The starting design is a 124-residue nanobody that sits against a strand and the adjoining loops of its target, the large ribosomal subunit protein bL21m of Saccharomyces cerevisiae. All structures and binding effects described here come from computation, not measurement.

Target sequence: STKAKTTKTDTTPLKLSNELYAIFKIHNRPYLVTEGDRVILPFKLKQAEVGDILNMTDVTTLGSRNYKLVGHPINTSLYTLKATVVGKTKRAFQTREVTKRRNRRVRHAKSKGDLTILRISELSMN

Starting nanobody: EVQLVESGGRLVRTGGSLRLSCAASGFTSGIKITGWFRQAPGKEREVVAAIDSDGSIVWHADFVKGRFTISRDNAKNTVYLQMNSLKPEDTAVYYCAAQSEDEPFRNEEDYAYWGQGTQVTVSS

Numbering runs sequentially along each chain, not by an antibody scheme, and residues belong to the nanobody unless marked as the target's. In CDR2, Ser56 and Val58 form backbone hydrogen bonds with target Thr57 and Asn55, respectively. Ile57 rests against target Ile26, Leu54 and Met56, and Trp59 against target Asp52 and Leu54. Ile33 of CDR1 and Phe105 of CDR3 meet target Gln47.

The first candidate has leucine in place of Val58, tyrosine in place of Asp102, leucine in place of Glu103 and serine in place of Phe105. Val58 and Phe105 bond to the target backbone, Glu103 forms a salt bridge with target Lys46, and Asp102 grazes that loop. The modelled interface deteriorates sharply, and no reliable pose emerges. Disturbing both backbone anchors may be responsible.

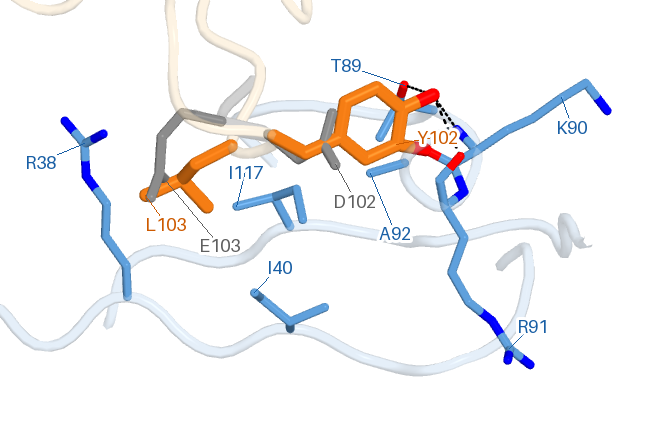
Tyrosine in place of Asp102 and leucine in place of Glu103 (old side chains gray, new orange), with the old binder overlaid on the new pose near target Arg38 and Lys90 (blue). Dashes in these pictures mark polar contacts in a single prediction; the text follows the consensus of the predictions, so the two can differ.

Made again from the start, the next candidate has threonine in place of Asp52 and glutamine in place of Asp102. Both aspartates brush target Gln47. The pair is predicted to strengthen binding, and this becomes the parent sequence, the design on which further replacements are made. Gln102 hydrogen-bonds to target Gln47, a plausible contribution, while Thr52 makes no lasting contact.

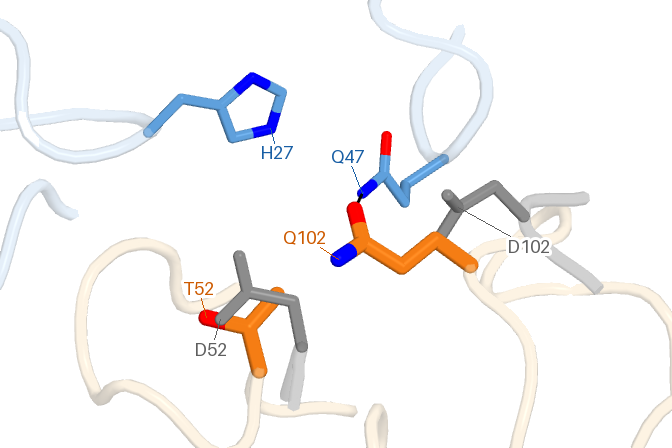
Threonine in place of Asp52 and glutamine in place of Asp102, with target His27 and Gln47.

Next come isoleucine in place of Trp59, glutamine in place of Pro104 and tyrosine in place of Arg106. Trp59 covers target Asp52 and Leu54, Pro104 skims target Lys46 and Gln47, and Arg106 pairs with target Asp52. The set is predicted to destabilize the complex greatly and is discarded. With the pose uncertain, contacts cannot identify the cause.

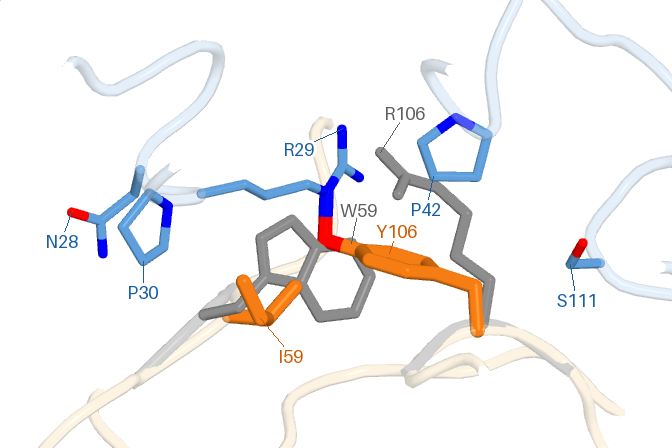
Isoleucine in place of Trp59 and tyrosine in place of Arg106, with the old binder overlaid on the new pose near target Arg29 and Pro42.

Another candidate combines threonine in place of Val58, aspartate in place of Gln102, and arginine in place of both Glu103 and Asn107. The first three engage target Asn55, Gln47 and Lys46, respectively; Asn107 has no steady partner. The modelled interaction gets stronger, and all four enter the parent sequence. Thr58 keeps the backbone bond, perhaps because threonine, like valine, is β-branched and suits strands. Asp102 packs against and hydrogen-bonds to target Gln47, which may help offset the lost salt bridge.

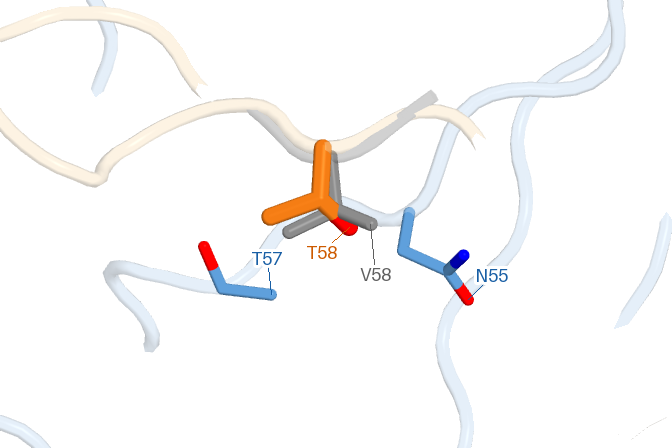
Threonine in place of Val58, beside target Asn55 and Thr57.

Glutamate in place of Asp54 is then tried with tryptophan in place of Asp102, lysine in place of Arg103 and asparagine in place of Arg107. Of these, only Asp102 has a firm contact, with target Gln47. The combination is predicted to be deleterious and is dropped. Glu54 hydrogen-bonds to target His27 and Trp102 lies against target Lys46 and Gln47, but the hydrogen bond from position 102 disappears. Ile33 and Ile57 also lose packing, so the losses may outweigh the gains.

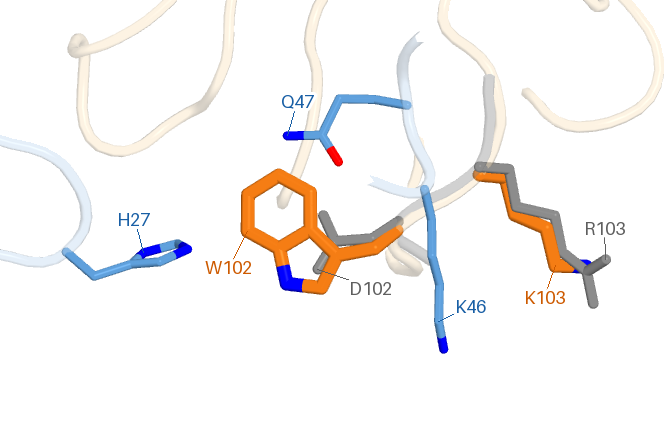
Tryptophan in place of Asp102 and lysine in place of Arg103, with target His27, Lys46 and Gln47.

A related candidate repeats the replacements at 54, 102 and 103, leaves Arg107, and adds serine in place of Glu101, which has no regular contact. Binding is predicted to weaken slightly, so the parent sequence stands. Trp102 again offers packing without a hydrogen bond, and Ile33 leaves target Gln47, possibly at a small cost.

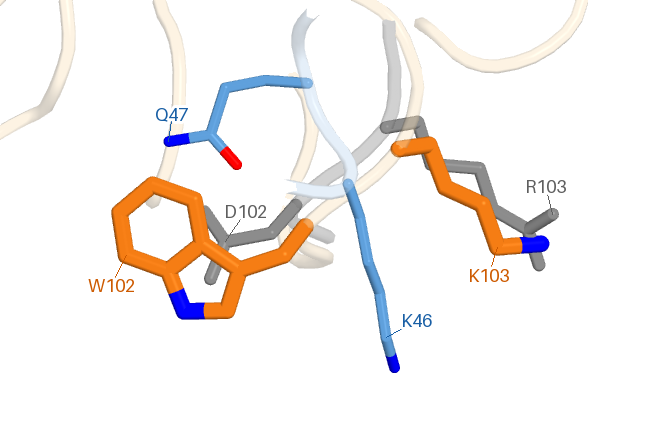
Tryptophan in place of Asp102 and lysine in place of Arg103, beside target Lys46 and Gln47.

Lysine in place of the lightly engaged Arg103 is next paired with leucine in place of Phe105, which rests on target Gln47 and Leu54. The modelled interface deteriorates a little, and neither is kept. Leu105 preserves the backbone bond but no longer packs against target Leu54, suggesting that the larger ring fills this space better.

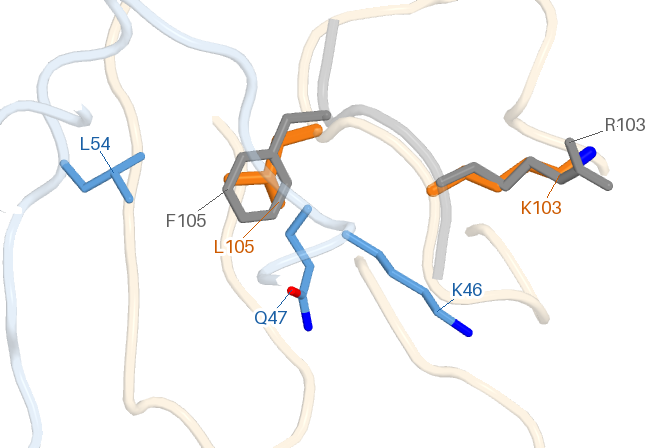
Leucine in place of Phe105 and lysine in place of Arg103, with target Lys46, Gln47 and Leu54.

Serine in place of both Gly30 and Asp110 now accompanies glutamate in place of Asp54. Only Asp54 reaches the target, faintly, at its His27. The set is predicted to be neutral and is not retained. Glu54 also just grazes target His27, consistent with so little change.

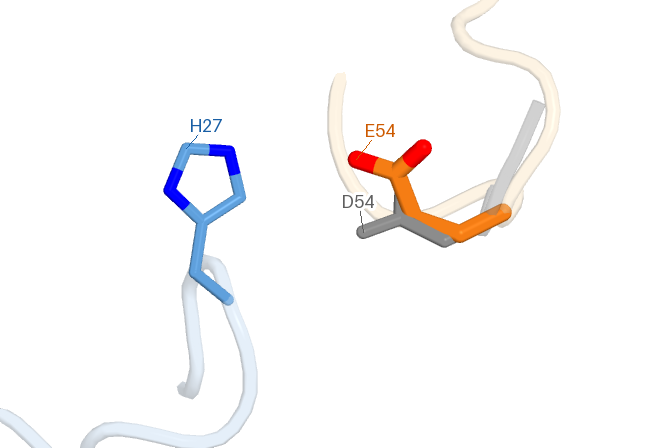
Glutamate in place of Asp54, near target His27.

Glutamate in place of Asp54 and leucine in place of Phe105 return, with serine in place of Gln99 and asparagine in place of Ala112, two positions outside the interface. The modelled interaction gets weaker, and the candidate is set aside. As before, Leu105 misses target Leu54 while Ile33, Ile57 and Trp59 lose packing, which casts suspicion on the leucine without isolating it.

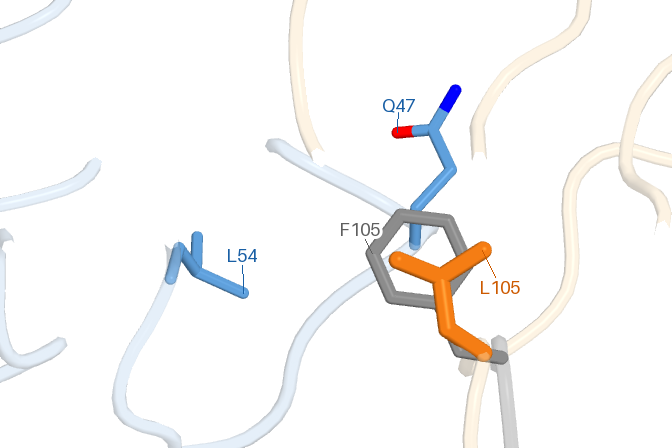
Leucine in place of Phe105, beside target Gln47 and Leu54.

The following candidate has arginine in place of the unengaged Ser100 and tryptophan in place of Asp102, a partner of target Gln47. Predicted binding hardly moves, and the parent sequence stays. Packing of Trp102 against target Lys46 and Gln47 may compensate here for the lost hydrogen bond.

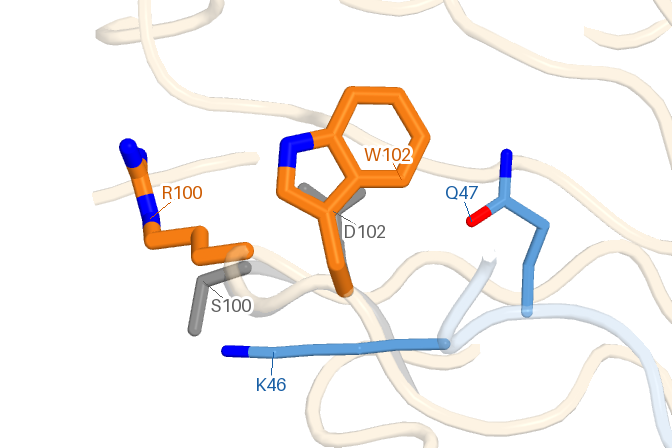
Arginine in place of Ser100 and tryptophan in place of Asp102, with target Lys46 and Gln47.

Now consider aspartate in place of Thr52, glutamate in place of Asp54 and asparagine in place of Ala112. Thr52 brushes target Gln47, Asp54 brushes target His27, and Ala112 stands clear. Together they are predicted to stabilize the complex slightly, giving a new parent sequence. Glu54 packs against target His27 and hydrogen-bonds to its backbone and side chain. The extra reach probably helps, but only in context, since earlier candidates with Glu54 bring no gain.

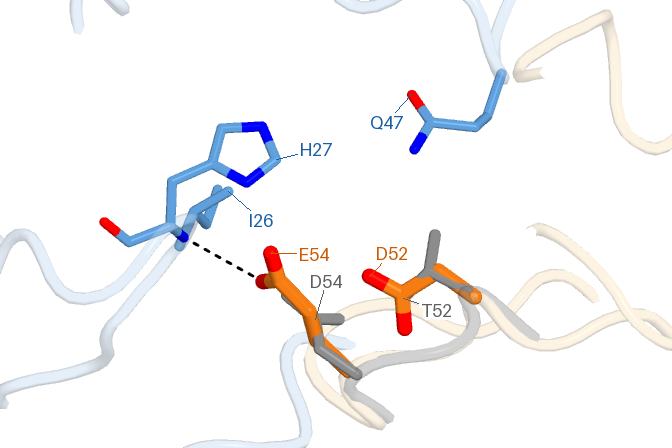
Aspartate in place of Thr52 and glutamate in place of Asp54, with target Ile26, His27 and Gln47.

This sequence receives serine in place of Gln99, threonine in place of Glu101, lysine in place of Arg103 and leucine in place of Glu108. Only Arg103 meets the target, and lightly. The modelled interaction is about as strong as before, and none is adopted. The new side chains remain peripheral, which may explain this, although Ile57 shifts from target Ile26 and Leu54 toward target Gln47.

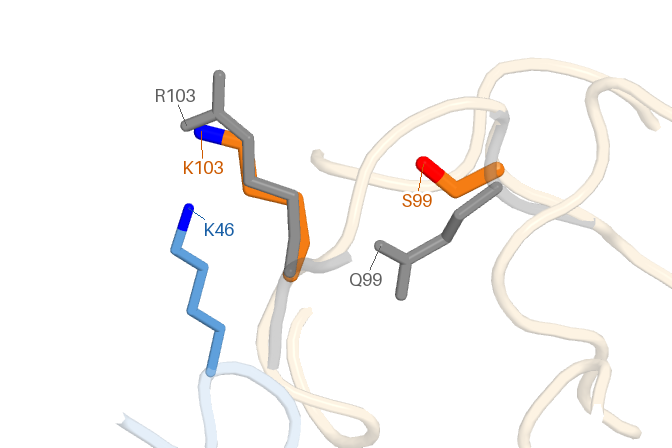
Serine in place of Gln99 and lysine in place of Arg103, with target Lys46.

Phenylalanine in place of Ile57 comes with asparagine in place of Arg103 and glutamine in place of Arg106. Ile57 occupies the hydrophobic patch, and Arg106 forms salt bridges with target Glu49 and Asp52. The predicted effect is neutral, leaving the parent sequence unchanged. Phe57 contacts target Leu45, Gln47, Leu54 and Met56, and Gln106 hydrogen-bonds to target Asp52, apparently an even exchange overall.

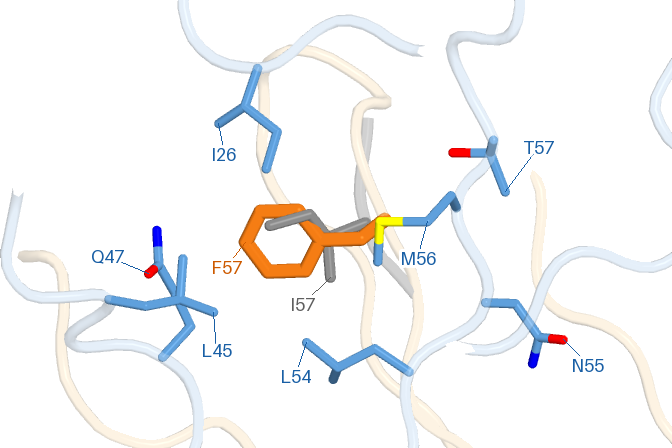
Phenylalanine in place of Ile57, among target Ile26, Leu45, Leu54 and Met56.

Another set puts leucine in place of Thr58, tyrosine in place of Arg103, histidine in place of Phe105 and lysine in place of Arg106. The outgoing residues supply backbone bonds to target Asn55 and Gln47, plus the salt bridges. This is predicted to be severely deleterious and is rejected. No dependable pose remains. The first candidate also introduces Leu58 and removes Phe105, so either change, or both, may be responsible.

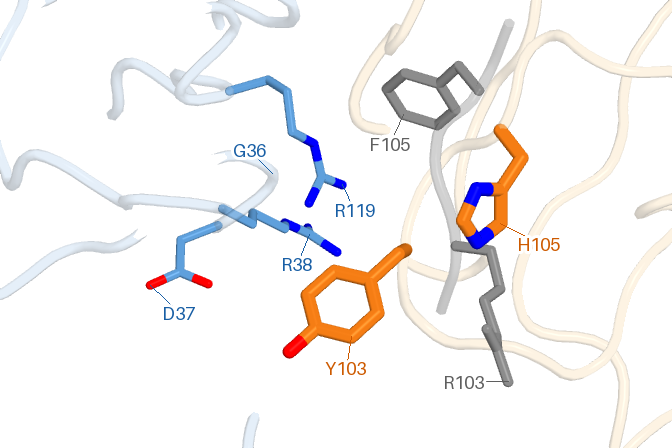
Tyrosine in place of Arg103 and histidine in place of Phe105, with the old binder overlaid on the new pose near target Asp37 and Arg38.

Valine in place of Thr58 is combined with tryptophan in place of Asp102, glutamate in place of Arg103 and alanine in place of Asn112. Thr58 bonds to target Asn55, Asp102 now leans on target Lys46, and the others are peripheral. The modelled interface fares about the same, and the set is not kept. Val58 holds the backbone bond, and added packing by Val58 and Trp102 may balance a lost salt bridge to target Glu49.

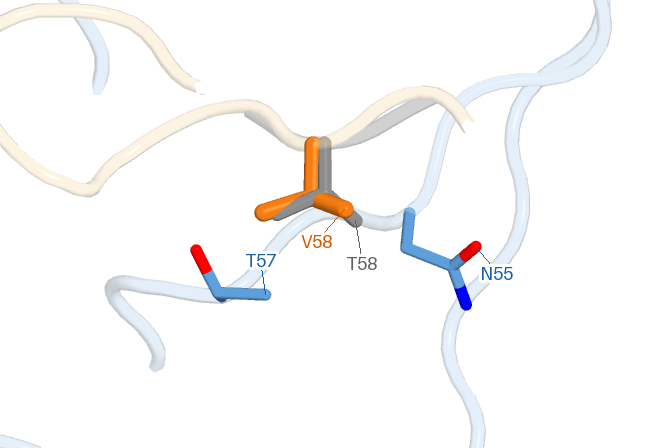
Valine in place of Thr58, beside target Asn55 and Thr57.

A further candidate has serine in place of Gly30 and Asp110, asparagine in place of Asp52 and glycine in place of Gln99. Their only contact is Asp52 grazing target Gln47. Little change in binding is predicted, so the parent sequence remains. Asn52 keeps that faint contact, and these positions probably contribute little directly.

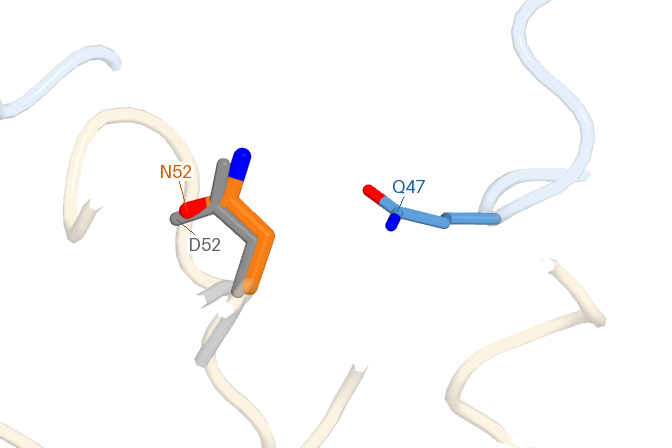
Asparagine in place of Asp52, near target Gln47.

Tryptophan in place of Glu54, the partner of target His27, is tested with glutamate in place of the peripheral Arg103. The pair is predicted to weaken binding slightly and is dropped. Trp54 finds no stable contact. Losing the bonds to target His27 is the likelier cause, since Glu103 also appears in a neutral candidate.

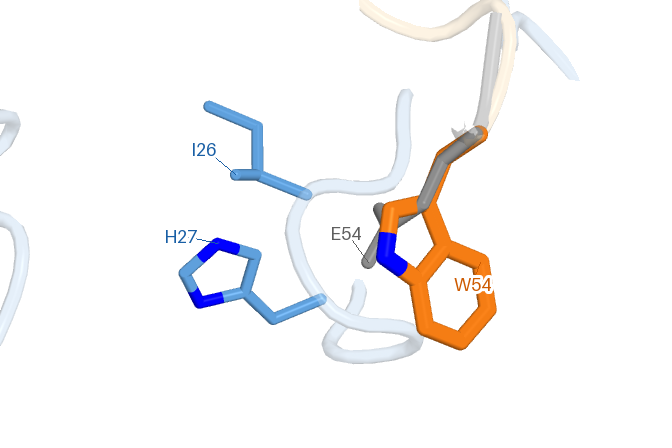
Tryptophan in place of Glu54, with target Ile26 and His27.

Asparagine in place of Trp59, which covers target Asp52 and Leu54, is paired with glutamine in place of Arg103. These replacements are predicted to be neutral and are not carried forward. Asn59 hydrogen-bonds to the backbone of target Ile53 and Arg107 pairs with target Glu49, perhaps making up for the missing ring and the salt bridges that Arg106 loses.

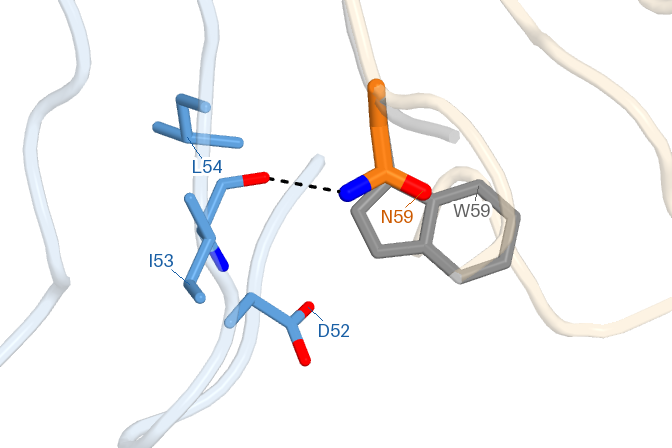
Asparagine in place of Trp59, beside target Asp52, Ile53 and Leu54.

The best design overall has glutamate in place of Asp54, threonine in place of Val58, arginine in place of Glu103 and Asn107, and asparagine in place of Ala112. Its interface is modelled with confidence, and it is predicted to bind far better than the start.

Best sequence: EVQLVESGGRLVRTGGSLRLSCAASGFTSGIKITGWFRQAPGKEREVVAAIDSEGSITWHADFVKGRFTISRDNAKNTVYLQMNSLKPEDTAVYYCAAQSEDRPFRREEDYNYWGQGTQVTVSS

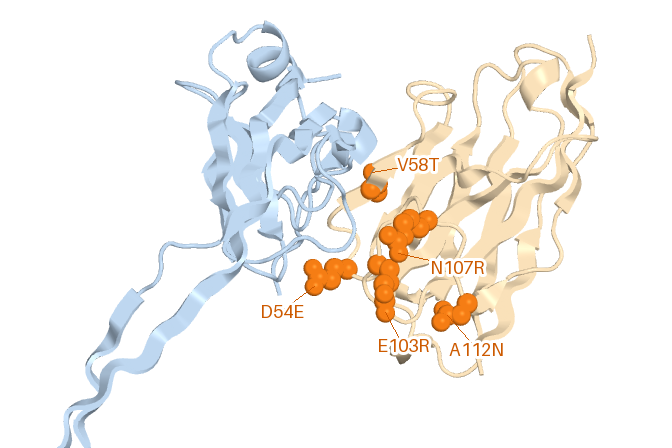
The whole complex, with the target pale blue, the nanobody pale orange and side chains that differ from the start as orange spheres.

Against this target, the predictions favor a binder anchored through its backbone: positions 56 and 58 pair with target Thr57 and Asn55, and position 105 with target Gln47. Side-chain preferences are inferences, because no replacement is tested alone. They point to β-branched threonine or valine at 58, isoleucine or phenylalanine at 57 for the hydrophobic patch, and phenylalanine at 105 to reach target Leu54. Glutamate suits 54 when it can engage target His27 fully.

Trp59 and Arg106 serve the area around target Asp52, although hydrogen-bonding amides are tolerated at either position, and 102 and 103 accept varied side chains. The predictions argue against leucine at 105, tryptophan at 54 and, most strongly, changing several anchoring residues together, as when Leu58 accompanies the loss of Phe105 or when Trp59, Pro104 and Arg106 are all replaced.